# Designing a minibinder against Trypanozoon Protein yippee-like

The surface that the binder covers on Protein yippee-like, from Trypanozoon, consists mostly of loops, together with a short helix and a little strand. It mixes charged side chains with asparagines, aromatic rings and a methionine.

Target sequence: MVQRIRVLHCGVDSYGCGHCGAYFCDKSDVISRNFNGKFGKAYLVSRCFNFYFGPAEEKELMTGKHIVRDAFCSNCDSYFGWTYDFAYEDKERYKVSRFVVERQLLQAIAAGPAAGS

Starting minibinder, 75 residues: LEELIKEFAKLSPEEQKEVIKEIYLIMKEEGLNYGELLTSFAYEYLGNEPEIFMEVLEFMDASMEEYEKEEEANQ

The two are predicted to dock like this:
């Protein structure tokens, strides 16, 4: 099997793939926990790891027209969210290049006992 | 509604922050799920005031972050 996990977490509290545990992002990278995805609560995060994108699609969202790409776990191919490539409305542009991650498709990964040292 | 937005636009950034915080609290009490839309509204007026905008985001996120940390620590 080809190894698909390229980034390992560095002993901080984080989120990973709910199916396989692949590291996605640190909890400190979460910008907002007040977003919504396809499956309920979602988080806006500044960066993700261990993923690949689906095709870019133009979509009319509740907040207006955007260009988005679905994001999939690089280890197990599970869908977990999307990224914004473009926002047509100026008030939505803070989201561009950031990720929406579906909270119920994640699992928490706790930092080790010596993370702060 | 347009008249209320015009009055809101005349407020200082600090006053706008406080109004948005109150709207968020009302949304939570009523069980309304419009946090993303409210964030976009906040960015429209406070995007050029990054520290104030971040204060709004942190306020809106505070109880949800604490709850999520407690749940995740118990996993």
């Amino acid at each position: 099997m080809v190894q698909r996990i390229r980034v390992l977490h560095c002993g901080v509290d984080s989120y990973g793939c709910g199916h396989c545990g692949a590291y996605f992002c640190d909890k400190s990278d979460v910008i907002s926990r007040n977003f919504n995805g396809k499956f309920g609560k979602a988080y806006l995060v500044s960066r993700c790891f261990n993923f690949y994108f689906g095709p870019a699609e133009e979509k009319e969202l509740m907040t207006g027209k955007h260009i988005v790409r679905d994001a999939f776990c690089s280890n197990c191919d599970s869908y977990f969210g999307w990224t914004y490539d473009f926002a047509y409305e100026d008030k939505e542009r803070y989201k561009v290049s950031r990720f929406v991650v579906e909270r119920q498709l994640l699992q928490a990964i706790a930092a080790g006992p010596a993370a702060g040292s | 509604l347009e008249e209320l937005i015009k009055e809101f636009a005349k407020l200082s950034p600090e006053e706008q922050k406080e109004v948005i915080k109150e709207i968020y609290l009302i949304m939570k009490e009523e069980g309304l799920n419009y946090g993303e839309l409210l964030t976009s509204f906040a960015y429209e007026y406070l995007g050029n005031e990054p520290e104030i905008f971040m204060e709004v985001l942190e306020f809106m996120d505070a109880s949800m972050e604490e709850y999520e940390k407690e749940e995740e620590a118990n996993q």

All structures and binding effects described here are computed estimates that only experiments could confirm. Each variant carries one or more swaps and is compared with the parent, the best design up to that point. Residues belong to the binder unless marked as the target's.

## 1. Glu36Asp

Does a shorter acid help at position 36, in helix 3? The starting design has no reliable pose on the target, so the contacts of Glu36 are unknown.

Result: The variant underperforms in silico. Its pose is also uncertain, leaving no contacts to explain why.

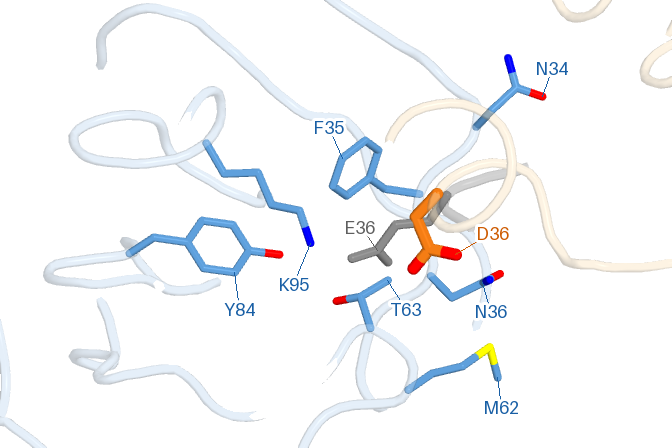
Glu36Asp is shown near target Asn34, Phe35 and Lys95, with the old side chain gray, the new one orange and target residues blue. Each close-up shows one of several predicted models, with close polar atoms joined by dashes; the description keeps to bonds found in a majority of the models.

## 2. Tyr43Asp

What happens when a small acid replaces Tyr43, a helix 3 aromatic with no established partners?

Result: The swap is computed to be unfavorable. Neither design can be placed reliably, so the cause stays open.

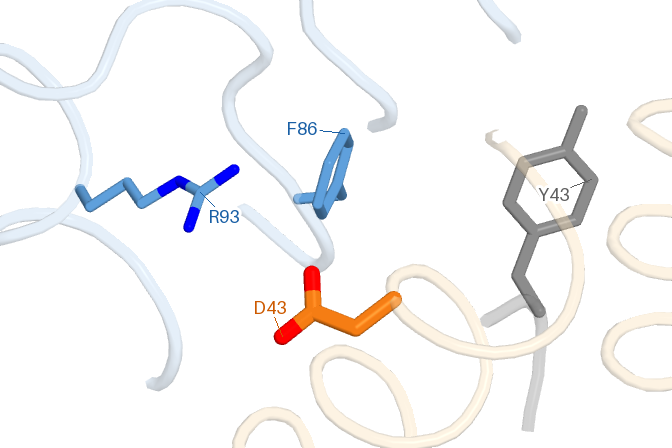
Tyr43Asp appears near target Phe86 and Arg93, with the parent laid onto the variant's pose.

## 3. Gly35Ser, Thr39Tyr and Tyr43Val

How does helix 3, its contacts still undefined, respond to more bulk at positions 35 and 39 and less at 43?

Result: This variant is inferior by the score and offers no dependable pose to interpret. The starting design remains the parent.

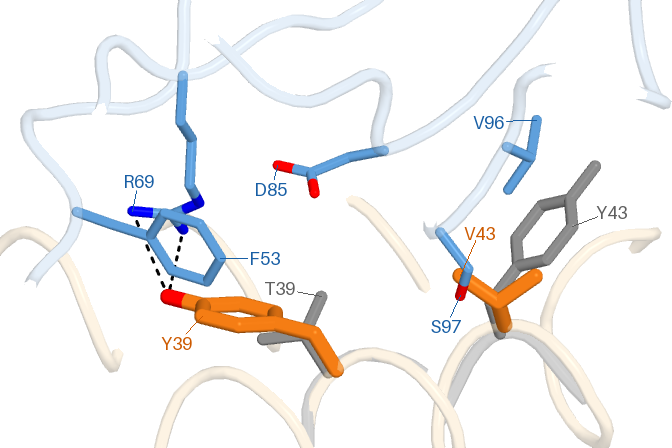
Tyr43Val and Thr39Tyr appear near target Phe53, Arg69 and Asp85, with the parent laid onto the variant's pose.

## 4. Met60Leu

Does branched leucine suit helix 4 better than flexible Met60, whose partners are unknown?

Result: The variant outperforms the start in silico and becomes the parent. A well-defined pose emerges, with a backbone hydrogen bond from Leu60 to target Asn34. That bond does not require leucine, so the side chain may act indirectly, perhaps through helix packing.

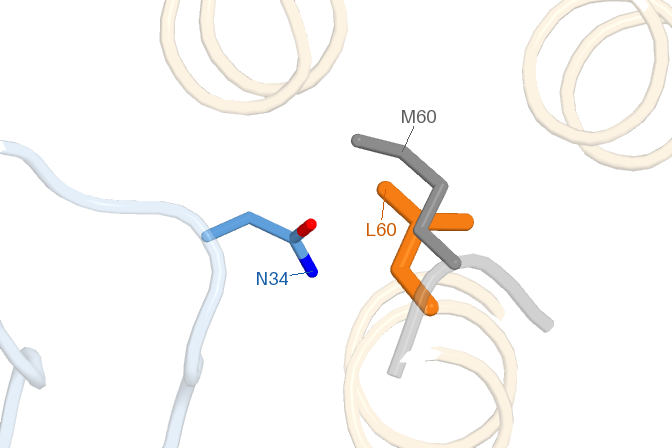
Met60Leu is shown beside target Asn34.

## 5. Ser40Thr and Leu60Gln

What follows from an extra methyl at position 40 and a polar amide at 60? Ser40, in helix 3, rests against target Lys91 and hydrogen-bonds to target Glu92, while the Leu60 backbone bonds to target Asn34.

Result: The pair is predicted to destabilize the complex greatly, and the pose becomes uncertain. Crowding at 40 or lost hydrophobic character at 60 could be responsible.

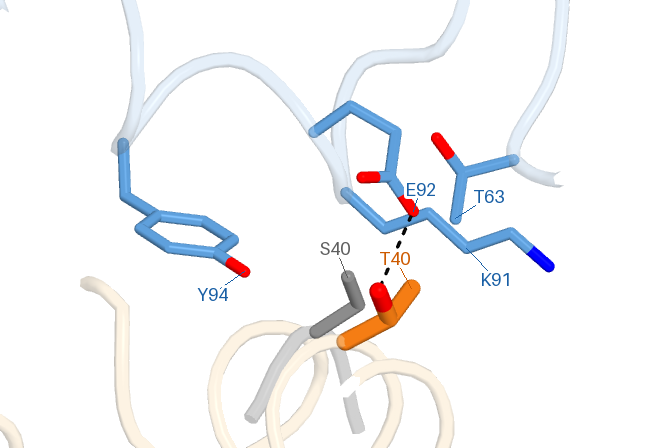
Ser40Thr is shown among target Thr63, Lys91, Glu92 and Tyr94.

## 6. Asn33Asp

Can an acid of similar shape replace Asn33, a loop residue that hydrogen-bonds to target Asn36?

Result: The variant underperforms by a wide margin in silico and has no reliable placement. The added charge or the lost hydrogen-bond donor may disturb the loop in this particular parent.

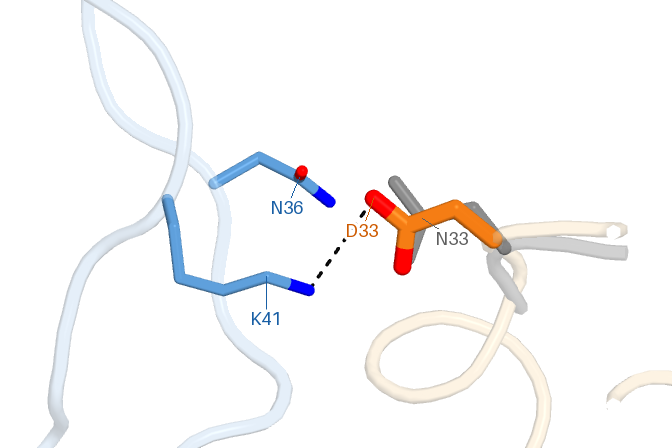
Asn33Asp is shown with target Asn36 and Lys41.

## 7. Met64Gln

How does a polar amide fare in place of Met64, which lies in helix 4 against target Arg33 and Asn34?

Result: The swap is computed to be favorable and is carried forward. Gln64 touches the same residues, although Asn33 loses its hydrogen bond to target Asn36. Glutamine plausibly suits these polar neighbors better while keeping methionine's reach.

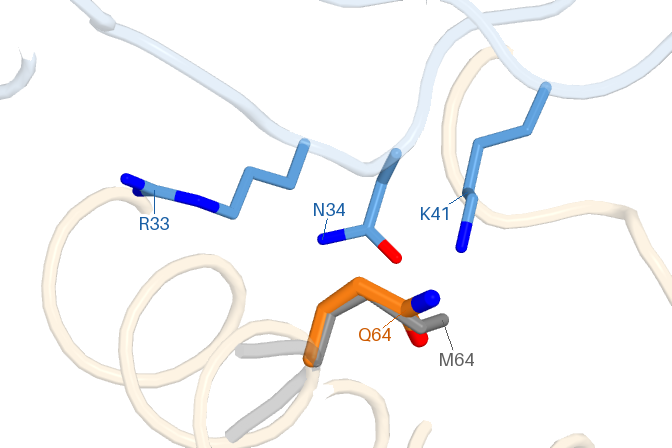
Met64Gln is shown with target Arg33, Asn34 and Lys41.

## 8. Asn33Asp

What does aspartate do in the new parent, where Asn33 only grazes target Asn36?

Result: By the score, the variant is inferior. Asp33 does form a hydrogen bond to target Asn36, so the contacts do not explain the decline. An added bond need not mean a better design.

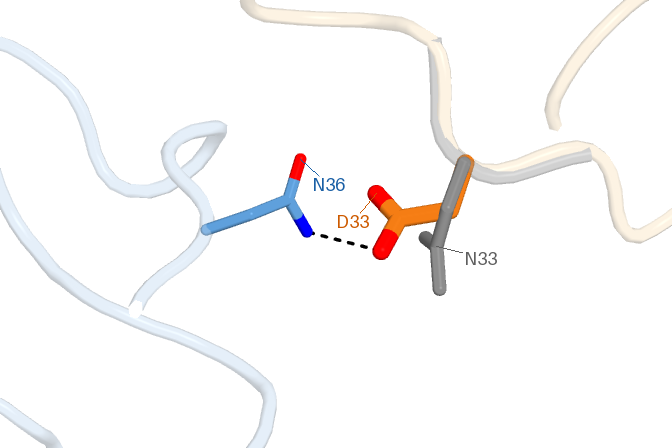
Asn33Asp is shown beside target Asn36.

## 9. Leu37His

Is a polar ring useful in place of Leu37, which leans from helix 3 onto target Met62?

Result: Histidine is predicted to destabilize the complex. It reaches both target Met62 and Thr63, while Asn33 regains its bond to target Asn36 and Ser40 meets target Lys91. Despite these additions, nonpolar leucine is probably the better match for methionine.

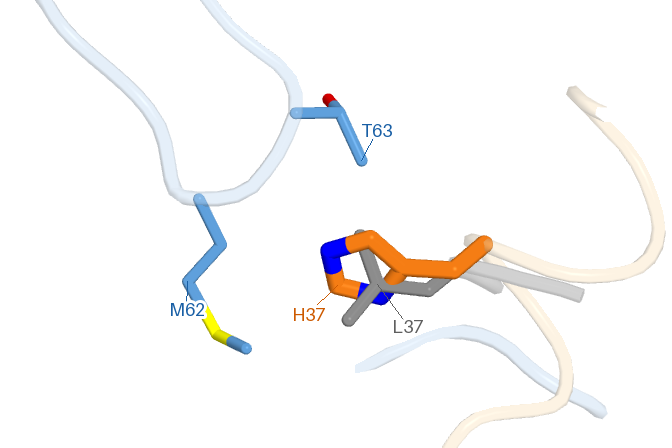
Leu37His is shown with target Met62 and Thr63.

## 10. Tyr43Phe and Asp61Ile

What if two interface residues become more hydrophobic? Tyr43 lies against target Lys91 and Tyr94. Asp61, in helix 4, touches target Ser32 and Arg33, forming a salt bridge with that arginine and a hydrogen bond to its backbone.

Result: The combination is computed to be highly unfavorable, with no dependable pose. Isoleucine cannot make aspartate's polar bonds, and phenylalanine lacks tyrosine's hydroxyl. Either loss could matter.

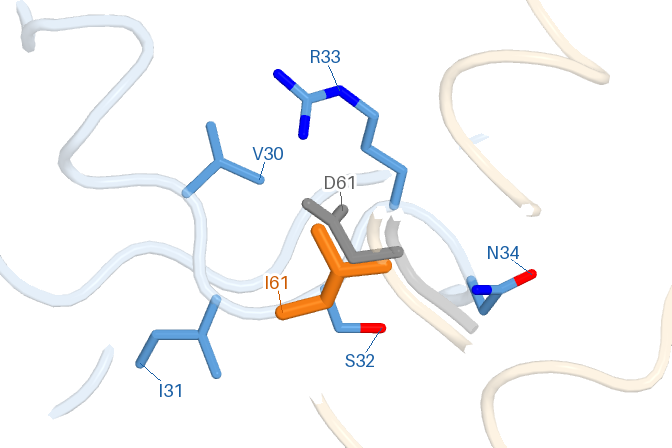
Asp61Ile appears near target Ile31, Ser32 and Arg33, with the variant laid onto the parent's pose.

## 11. Thr39Ile and Asp61Asn

How do a nonpolar residue at 39 and a neutral amide at 61 fare together? Thr39, in helix 3, contacts target Tyr94, and Asp61 engages target Ser32 and Arg33 as before.

Result: This variant is superior by the score and becomes the parent. Ile39 still meets target Tyr94. Asn61 gives up the salt bridge but hydrogen-bonds to both the backbone and side chain of target Arg33, and it touches target Ile31 and Ser32. Asn33 also recovers its bond to target Asn36. Better nonpolar packing or the amide's versatile bonding could explain the gain, but the swaps are not tested separately.

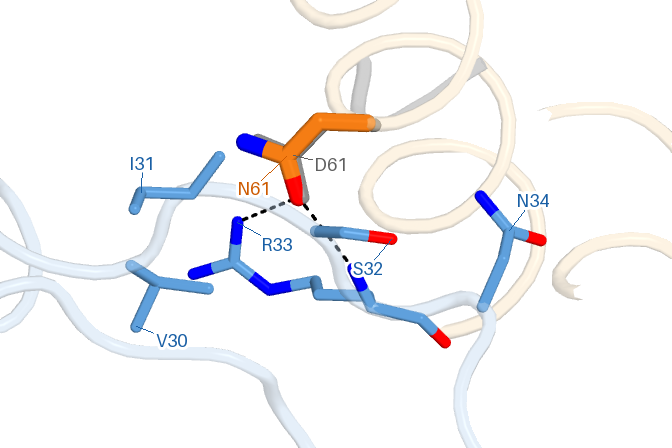
Asp61Asn is shown with target Ile31, Ser32 and Arg33.

## 12. Ala73Lys

Does a positive charge matter near the end of helix 4, where Ala73 makes no lasting contact with the target?

Result: The variant underperforms in silico. Lys73 finds no steady partner either, and Glu36 gains a hydrogen bond to the backbone of target Asn36. Neither observation accounts for the loss.

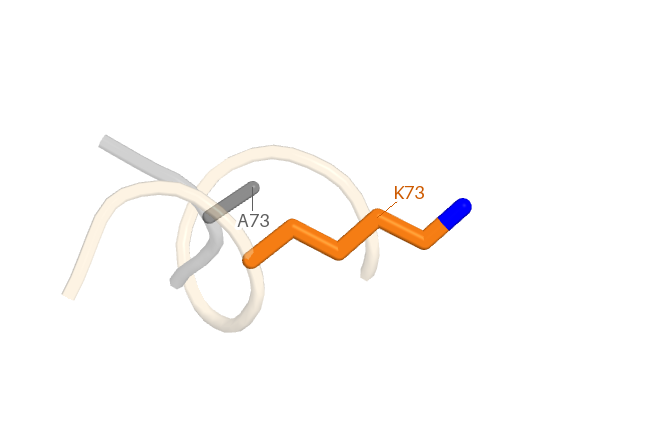
Ala73Lys is shown with no target residue close enough to draw.

## 13. Glu44Gln

What is the effect of neutralizing Glu44, a helix 3 residue that only brushes target Lys91?

Result: A large destabilization is predicted, and the binder can no longer be placed reliably. So light a contact hardly explains this, though longer-range attraction between the acid and the lysine may contribute.

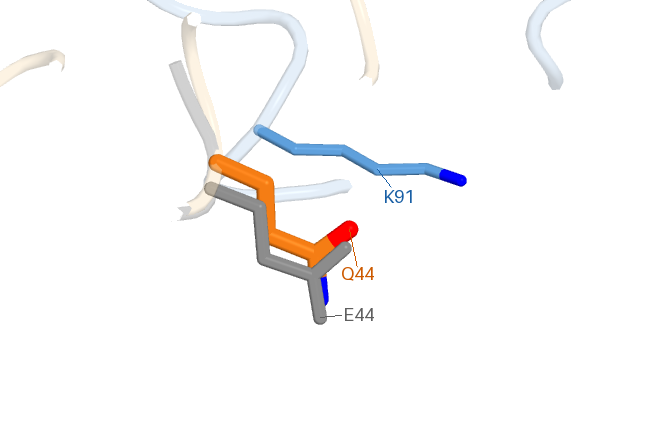
Glu44Gln appears beside target Lys91, with the variant laid onto the parent's pose.

## 14. Tyr43Phe and Gln64Met

What happens when position 43 loses its hydroxyl and 64 returns to methionine? Tyr43 sits against target Lys91 and Tyr94, and Gln64 against target Arg33 and Asn34.

Result: The variant is far inferior by the score and lacks a clear pose. Met64 allows a defined pose in variant 4, which casts suspicion on the missing hydroxyl, but Tyr43Phe is not isolated here.

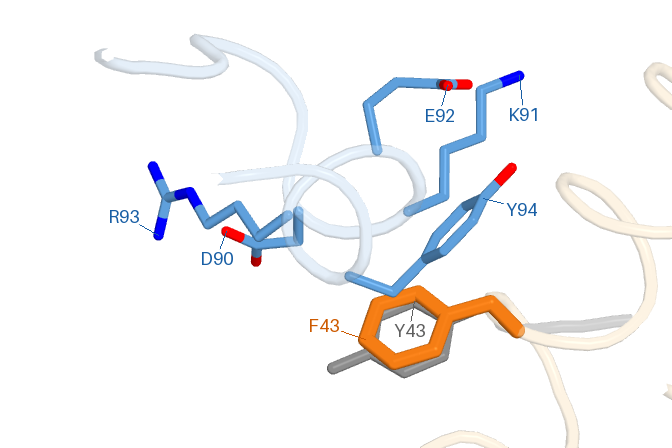
Tyr43Phe appears near target Lys91, Glu92 and Tyr94, with the variant laid onto the parent's pose.

## 15. Glu44Lys

How does the design respond to reversing the charge of Glu44, at its glancing contact with target Lys91?

Result: The reversal is computed to be strongly unfavorable, and the pose is unresolved. Together with variant 13, this suggests that negative charge is useful here, whereas lysine could repel target Lys91.

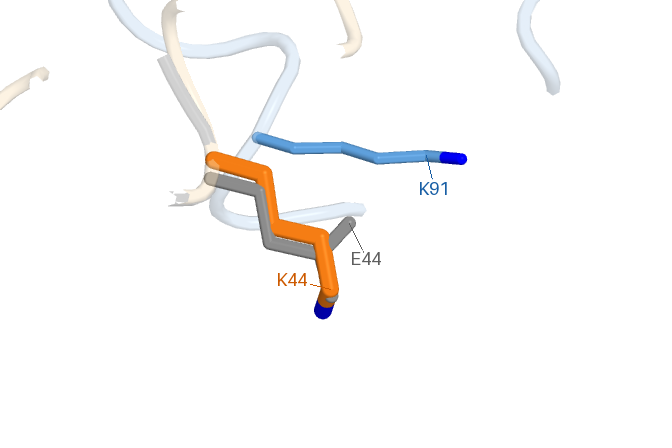
Glu44Lys appears beside target Lys91, with the variant laid onto the parent's pose.

## 16. Ser40Thr

What does threonine alone do in place of Ser40, which hydrogen-bonds to target Glu92?

Result: It underperforms heavily in silico. Thr40 keeps the bond and presses against target Lys91 and Glu92. Elsewhere, Glu68 gains a salt bridge with target Arg33, while Gln64 loses contact with target Asn34. The extra methyl may shift the binder's seating, which could also contribute to the outcome of variant 5.

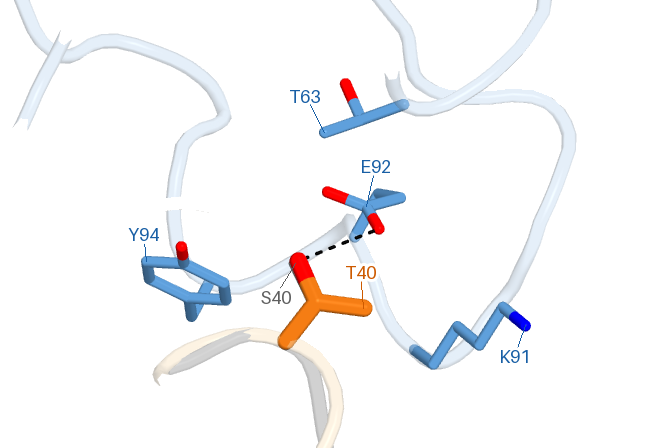
Ser40Thr is shown among target Thr63, Lys91, Glu92 and Tyr94.

## 17. Asn33Asp, Leu60Met and Ser63Val

How does a loop acid combine with two swaps in helix 4? Asn33 hydrogen-bonds to target Asn36, the Leu60 backbone bonds to target Asn34, and Ser63 has no steady partner on the target.

Result: The trio is predicted to stabilize the complex and is carried forward. Both bonds persist, Met60 adds packing against target Asn34, and Val63 makes no lasting target contact. Glu68 gains a salt bridge with target Arg33. Asn61 loses its bond to that arginine's side chain and exchanges its packing against target Ile31 for a bond to that residue's backbone.

No single swap earns the credit. Asp33 and Met60 each fare worse in earlier comparisons, so their effects seem to depend on the surrounding sequence, or Val63 may outweigh their cost.

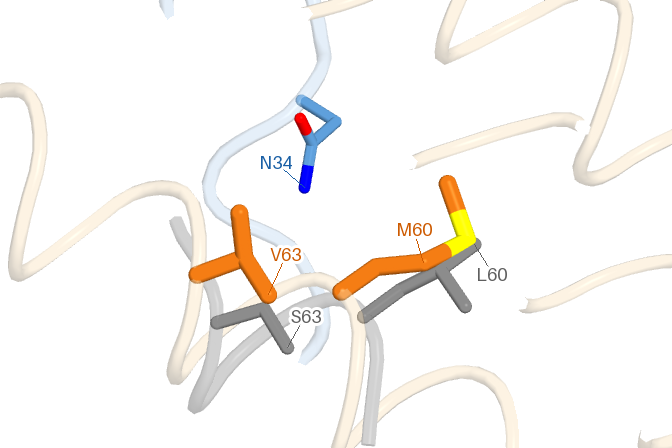
Leu60Met and Ser63Val are shown with target Asn34.

## 18. Asp33Pro, Glu36Leu and Glu68Leu

What if three acids become nonpolar? Asp33 bonds to target Asn36. Glu36 shares a backbone-to-backbone hydrogen bond with target Asn34, touches target Phe35 and Thr63, and forms a salt bridge with target Lys95, close to the like-charged target Glu92. Glu68, in helix 4, pairs with target Arg33 and hydrogen-bonds to target Tyr43.

Result: By the score this variant is far inferior, and no reliable pose remains. Lost salt bridges and hydrogen bonds are a likely cause, though proline may also distort the loop.

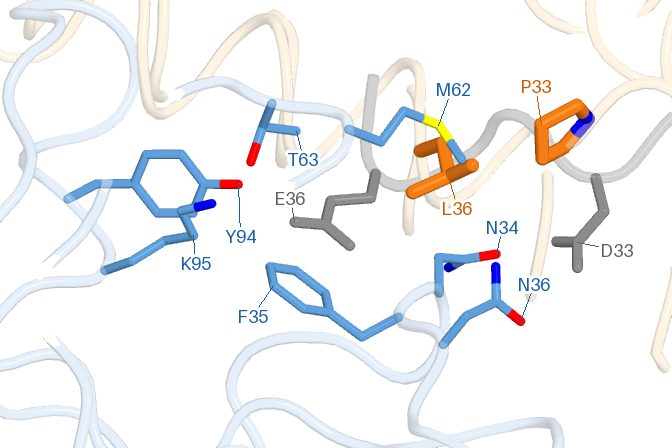
Glu36Leu and Asp33Pro appear near target Asn34, Asn36 and Lys95, with the variant laid onto the parent's pose.

## 19. Glu44Gln and Glu58Arg

Does a less negative binder fare differently? Glu44 lightly contacts target Lys91, while Glu58, in helix 4, has no consistent target contact.

Result: The pair is computed to be unfavorable, so the parent stays. Unlike in variant 13, a pose survives, with Gln44 still skimming target Lys91 and Arg58 finding no target partner. Phe53 gains contact with target Tyr94, Glu68 gains a salt bridge with target Lys41, and Glu36 is no longer close to target Glu92. Met60, however, stops packing against target Asn34. That loss, or weaker attraction to the site's positive residues, may outweigh the gains.

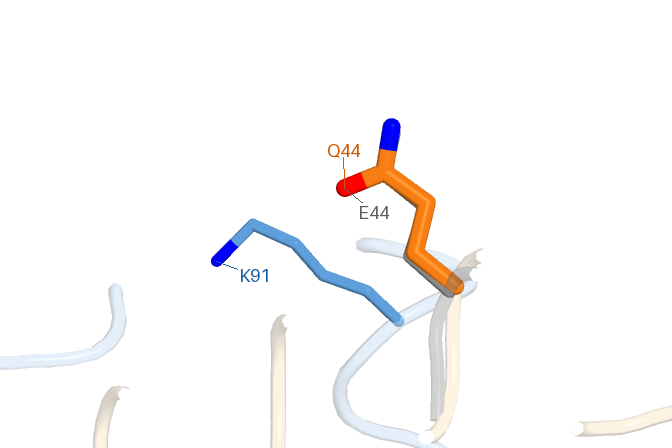
Glu44Gln is shown beside target Lys91.

## The best design

Variant 17 is the best overall and far outperforms the start in silico, with a confidently predicted interface. It carries Asn33Asp, Thr39Ile, Asp61Asn, Ser63Val and Met64Gln, while position 60 is back to methionine.

Final sequence: LEELIKEFAKLSPEEQKEVIKEIYLIMKEEGLDYGELLISFAYEYLGNEPEIFMEVLEFMNAVQEEYEKEEEANQ

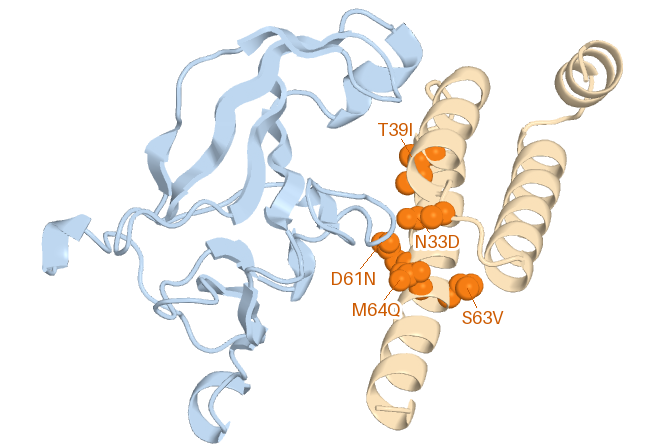
The whole final complex is shown with the target pale blue, the binder pale orange and side chains that differ from the start as orange spheres.

## What this target wants

Helices 3 and 4 carry most of the modelled interface. In helix 3, the predictions favor glutamate at 36 to reach target Lys95, nonpolar leucine at 37 against target Met62, and small serine at 40 to bond with target Glu92. They also favor tyrosine at 43 and an acid at 44 near target Lys91. Isoleucine at 39, tested only alongside another swap, fits against target Tyr94.

In helix 4, the predictions favor polar partners for the loop around target Arg33: asparagine at 61, glutamine at 64 and glutamate at 68, with Glu65 adding contact. Target Asn34 is held by Tyr24 in helix 2 and by position 60, where the choice of leucine or methionine appears to depend on context. So does the choice of asparagine or aspartate at 33, opposite target Asn36.

The predictions argue against threonine at 40, histidine at 37, removing the negative charge at 44, and combinations that strip polar groups from the interface.